Mutating a nanobody against bacterial ribosomal protein uL23

The target is the bacterial large ribosomal subunit protein uL23: MSTIYDVLRRPLITEKTNYQAGKLHQYVFEVADDATRTLVKDAVEKIFNVTVLRVNLINVPAKQSRRGRSRRVVVTREGYKKAIVTLAPEDSIPLFEGV

The starting nanobody, numbered sequentially along its chain, is: AVQLQASGGGFVQPGGSLRLSCAASGFTFPLITMGWFRQAPGKEREFVSYIMIFNGKTYYEDSVKGRFTISRDNSKNTVYLQMNSLRAEDTATYYCAASDYFGPSHEDFDYWGQGTQVTVSS

Every structure and binding effect described here is a computational prediction, not a measurement.

The first mutant, P to N at position 30 in CDR1, is expected to reduce affinity. Neither it nor the starting design, our initial baseline, is placed reliably on the target, so contacts cannot explain why.

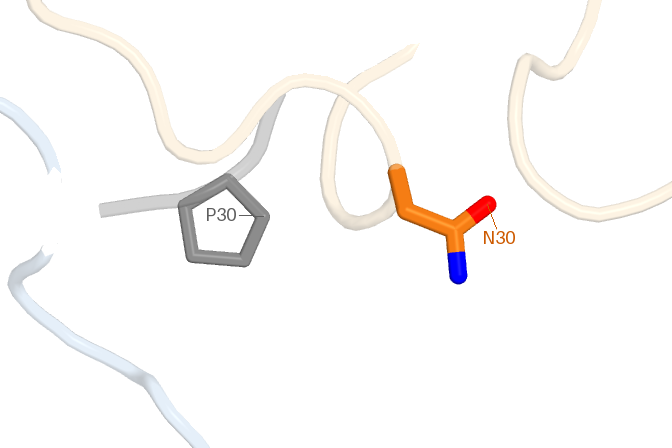
P to N at position 30 is overlaid on the new pose, with the old side chain gray, the new one orange and no target residue (otherwise blue) near enough to draw. The close-ups each come from a single predicted structure, whose polar contacts are dashed; the description keeps to bonds found in a majority of the models.

Y to F at position 101 in CDR3 is predicted to be tolerated, without a gain. Removing the hydroxyl leaves the binding mode unresolved, and the baseline stays.

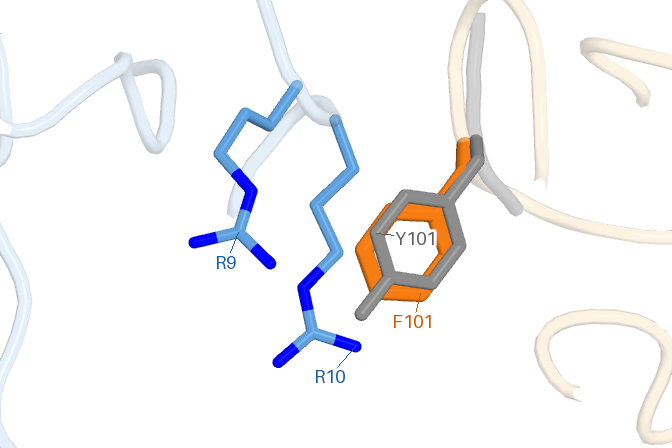
Y to F at position 101 is shown beside target R9 and R10.

Changing F to R at position 54 in CDR2 is predicted to be damaging. A positive charge replaces an aromatic ring, but there is no dependable pose to interpret.

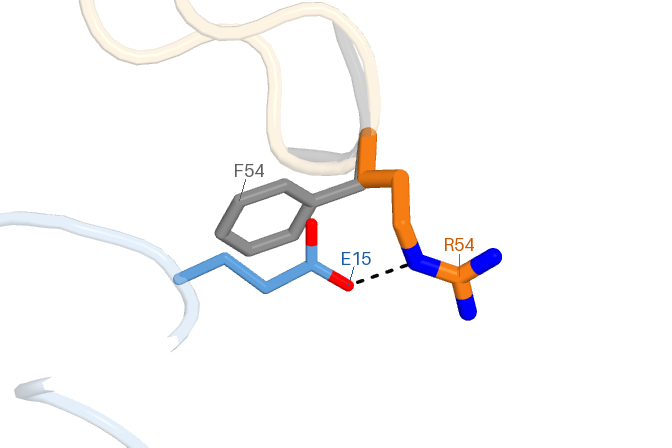
F to R at position 54 is overlaid on the new pose, near target E15.

Together, T to I at position 28 and P to D at position 30 are expected to reduce affinity. Docking remains uncertain, and the effects of these CDR1 mutations cannot be separated.

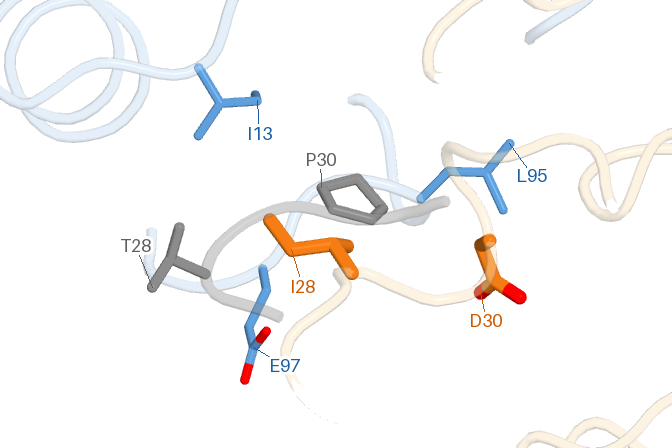
T to I at position 28 and P to D at position 30 are overlaid near target I13, L95 and E97.

Pairing F to I at position 54 with Y to R at position 101 is predicted to leave affinity about unchanged. Both aromatic rings go, the placement is still unclear, and neither mutation is kept.

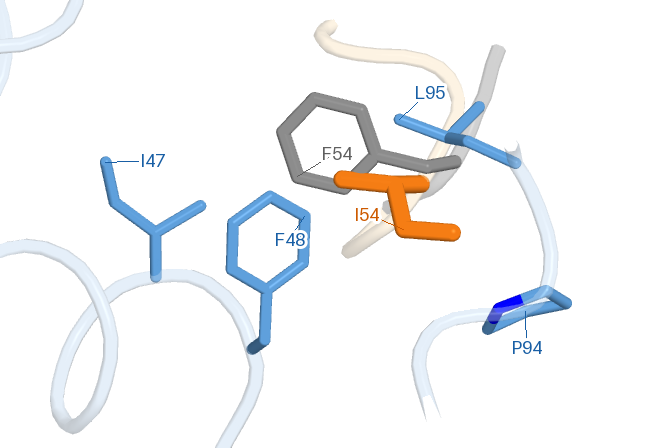
F to I at position 54 appears with target I47, F48, P94 and L95.

P to L at position 30 is predicted to be damaging. There are again no trustworthy contacts, but since polar and hydrophobic replacements both fare worse, proline's restricted backbone may help shape CDR1.

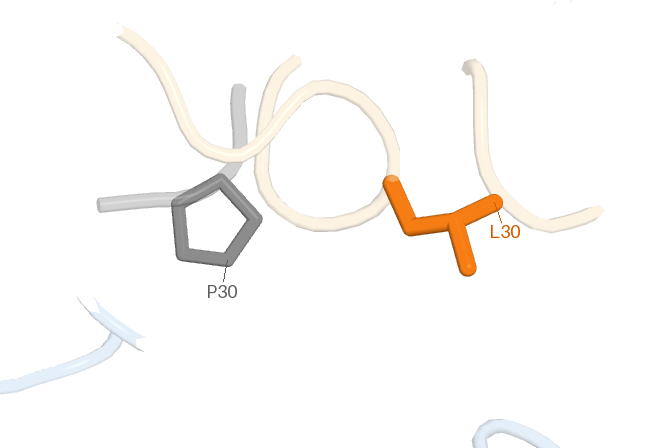
P to L at position 30 is overlaid on the new pose, with no target residue in range.

N to D at position 55 in CDR2 is expected to enhance affinity greatly. The nanobody now adopts a credible pose, in which its D55 hydrogen bonds to target Y5. Aspartate is about the size of asparagine, but its carboxylate is a stronger acceptor for a tyrosine hydroxyl, which may help settle the orientation. This mutant becomes the baseline.

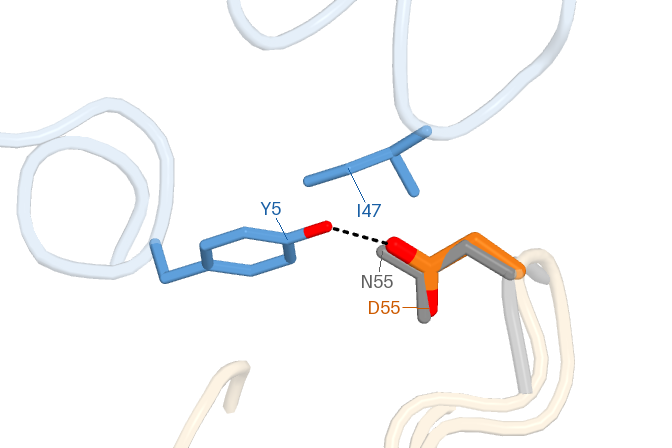
N to D at position 55 is overlaid on the new pose, beside target Y5 and I47.

F to I at position 102 in CDR3 is predicted to be severely damaging. In the baseline, F102 nestles against target L8, R9, R10, P11, F29, I47 and F48, and its backbone hydrogen bonds to that of target R9. With isoleucine, the pose becomes unreliable. A shorter, branched side chain probably cannot fill this largely hydrophobic site as the ring does.

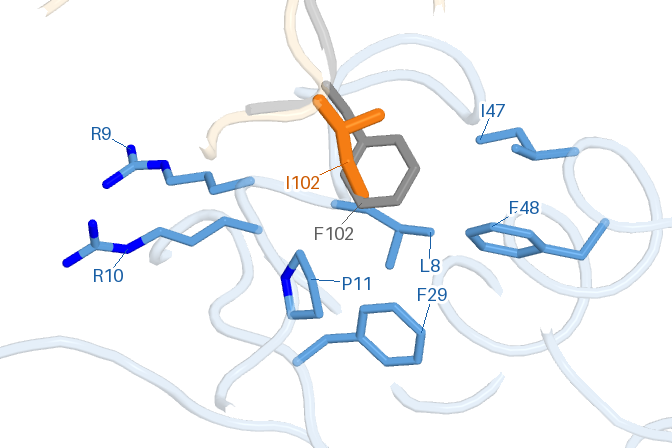
F to I at position 102 is shown among target L8, R9, R10, P11, F29, I47 and F48.

For F to L at position 29 of the nanobody, a large drop in affinity is expected. This CDR1 residue only grazes target F96, yet the mutant has no convincing placement. So slight a contact does not explain the loss, though a change in loop shape might.

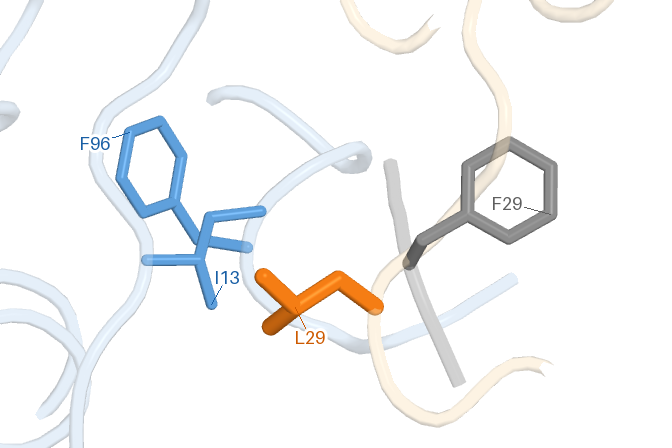
F to L at position 29 appears near target I13 and F96.

On the present baseline, F to I at position 54 with Y to R at position 101 is predicted to be very damaging. Nanobody F54 rests against target F48, P94, L95 and G98, whereas I54 merely brushes target I47 and L95. Nanobody Y101 lies along target R9 and R10 and hydrogen bonds to R10; R101 still touches R10 but brings like charges together. Nanobody I32 gains contact with target L95, while nanobody F27 and N74 lose target F96 and V99, respectively. Poorer packing and repulsion could both contribute. The same pair probably looked harmless earlier because there was no settled interface to disrupt.

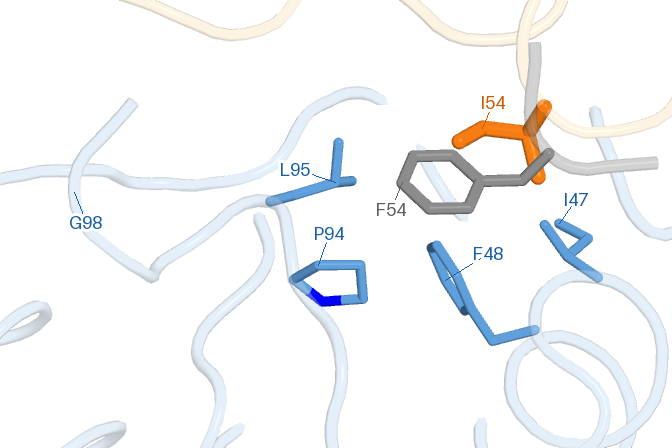
F to I at position 54 is shown with target I47, F48, P94, L95 and G98.

I to Y at position 32 in CDR1 is expected to reduce affinity sharply. Nanobody I32 sits against target P11, and with tyrosine no clear pose emerges. The larger ring may not fit there.

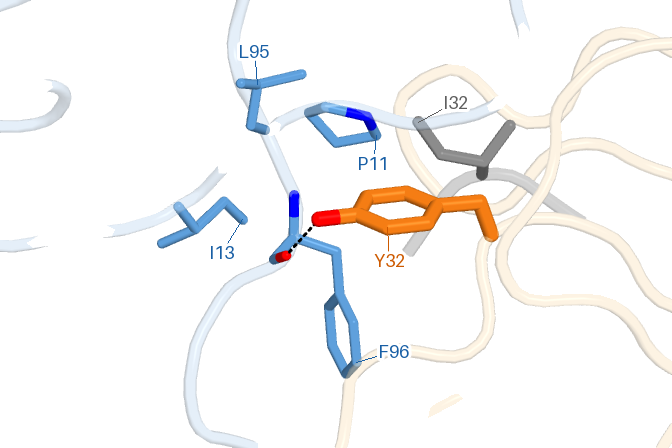
I to Y at position 32 appears with target P11, I13, L95 and F96.

Combining F to E at position 27 with D to F at position 55 is predicted to be highly damaging. In the baseline, nanobody F27 leans on target F96 and nanobody D55 bonds to target Y5; the mutant cannot be placed with confidence. Putting a charge at a hydrophobic contact or removing the hydrogen bond acceptor could each be responsible.

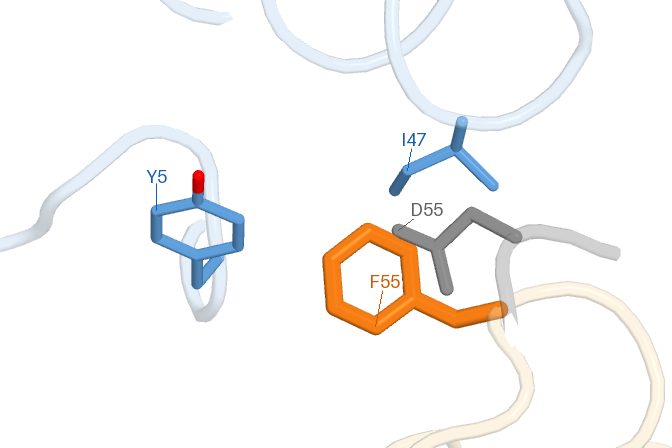
D to F at position 55 is shown beside target Y5 and I47.

F to I at position 54, this time with Y to F at position 101, is expected to reduce affinity greatly. Of the old partners at position 54, isoleucine keeps only target F48. Nanobody F101 still lies along target R9 and R10 but lacks the hydrogen bond. The pose shifts: nanobody I32 picks up target L95, nanobody F102 trades target I47 for Y5, and nanobody F27 and N74 release target F96 and V99. Neither mutation is tested alone on this baseline, so the blame cannot be assigned.

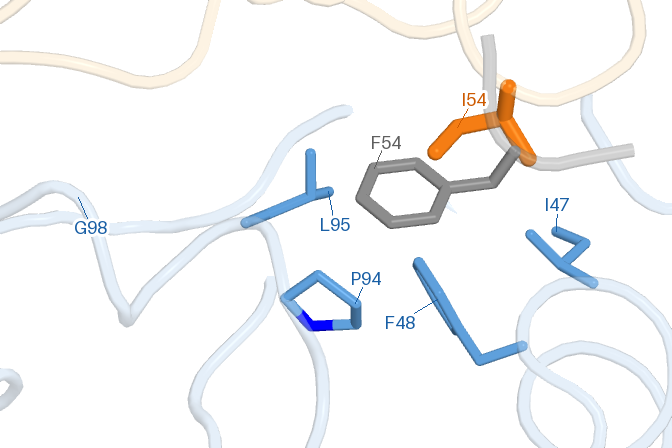
F to I at position 54 appears among target I47, F48, P94, L95 and G98.

A mutant with D to E at position 100 and F to V at position 102 is predicted to be strongly damaging. Nanobody D100 forms a salt bridge with target R10, F102 occupies the site around target P11 and F48, and changing both leaves the docking uncertain. Valine's small size is a plausible cause, given the isoleucine result, though glutamate's extra length may also matter.

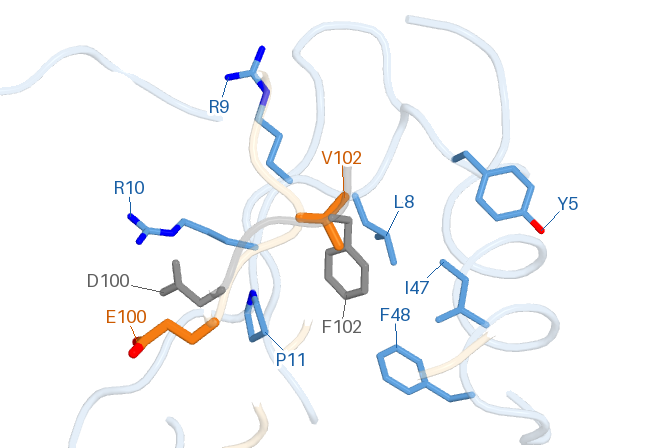
D to E at position 100 and F to V at position 102 are overlaid on the baseline pose, with target Y5, L8, R9, R10, P11, I47 and F48.

With I to L at position 53 and Y to H at position 59, both in CDR2, affinity is expected to fall steeply. Nanobody I53 skims target G98 and V99, while L53 makes no lasting contact, and neither does either residue at position 59. Nanobody F27, F54 and N74 also lose target F96, G98 and V99, respectively. That suggests an indirect effect on loop positioning from one or both mutations.

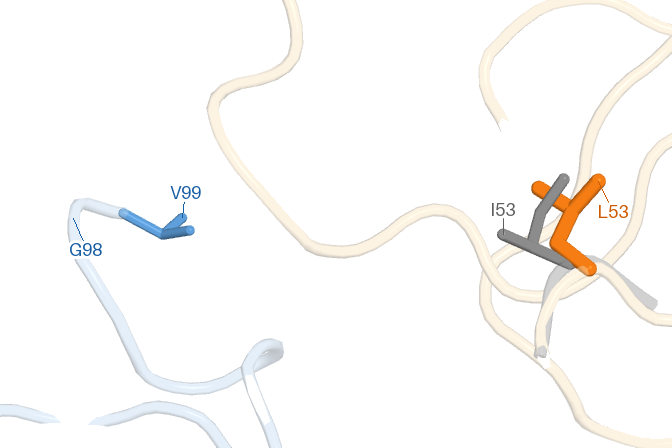
I to L at position 53 is shown near target G98 and V99.

F to V at position 29 together with G to Y at position 103 is predicted to be advantageous. Nanobody G103 has no consistent partner, whereas Y103 rests against target Y5. Nanobody V29, like the phenylalanine before it, only grazes target F96. Nanobody P30 gains contact with target F96, and nanobody F54 loses target G98. The new aromatic contact is an appealing explanation, but neither mutation is isolated, and the contacts do not show why valine is accommodated here when leucine alone is not. Both mutations are kept.

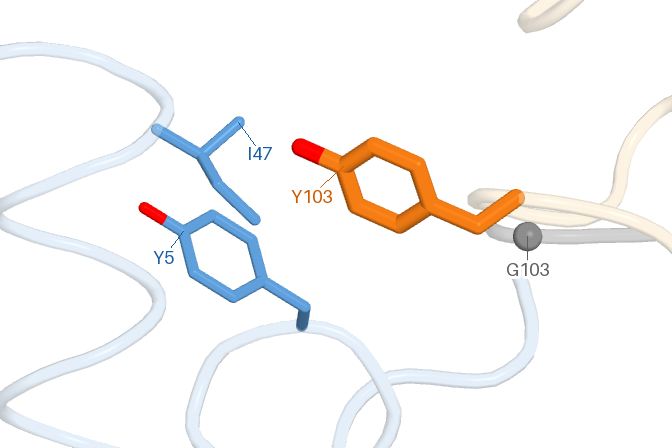
G to Y at position 103 appears beside target Y5 and I47.

The best design overall carries F to V at position 29, N to D at position 55 and G to Y at position 103. It is predicted to bind far better than the start, with moderate confidence in the modelled interface.

Its sequence is: AVQLQASGGGFVQPGGSLRLSCAASGFTVPLITMGWFRQAPGKEREFVSYIMIFDGKTYYEDSVKGRFTISRDNSKNTVYLQMNSLRAEDTATYYCAASDYFYPSHEDFDYWGQGTQVTVSS

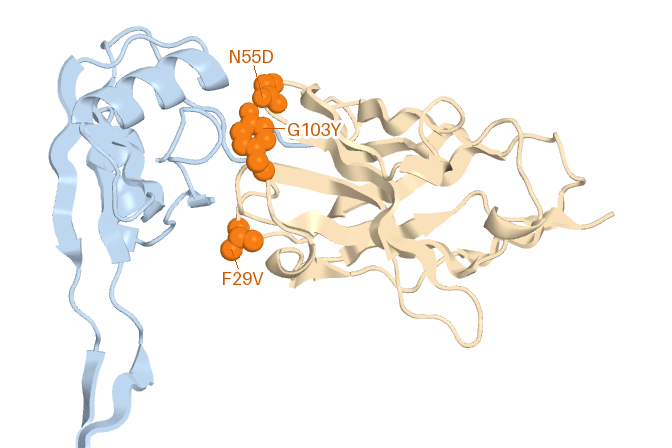
The whole final complex is shown with the target pale blue, the nanobody pale orange and the side chains that differ from the start as orange spheres.

For this target, the predictions favor aromatic and hydrophobic packing supported by well-placed acidic residues. In CDR3, that means phenylalanine at position 102 for the site around target P11, F29 and F48, with D100 and Y101 engaging target R10 and Y103 against target Y5. In CDR2, they favor F54 against target F48, P94 and L95, along with aspartate at position 55. That aspartate is the only gain traced to a single mutation, although its bond to target Y5 is not among the final model's main contacts. Nanobody F27, P30 and I32 supply hydrophobic cover for target P11, I13, L95 and F96, and framework N77 meets target V99.

The predictions argue against small branched residues at position 102, a bulky tyrosine at 32 and replacing the proline at 30. Less directly, since the evidence comes largely from paired mutations, they disfavor losing the ring at 54 or placing a positive charge beside target R10. Nanobody positions with little target contact, such as 29 and possibly 53, also need care, because even conservative changes can accompany a large loss of predicted affinity.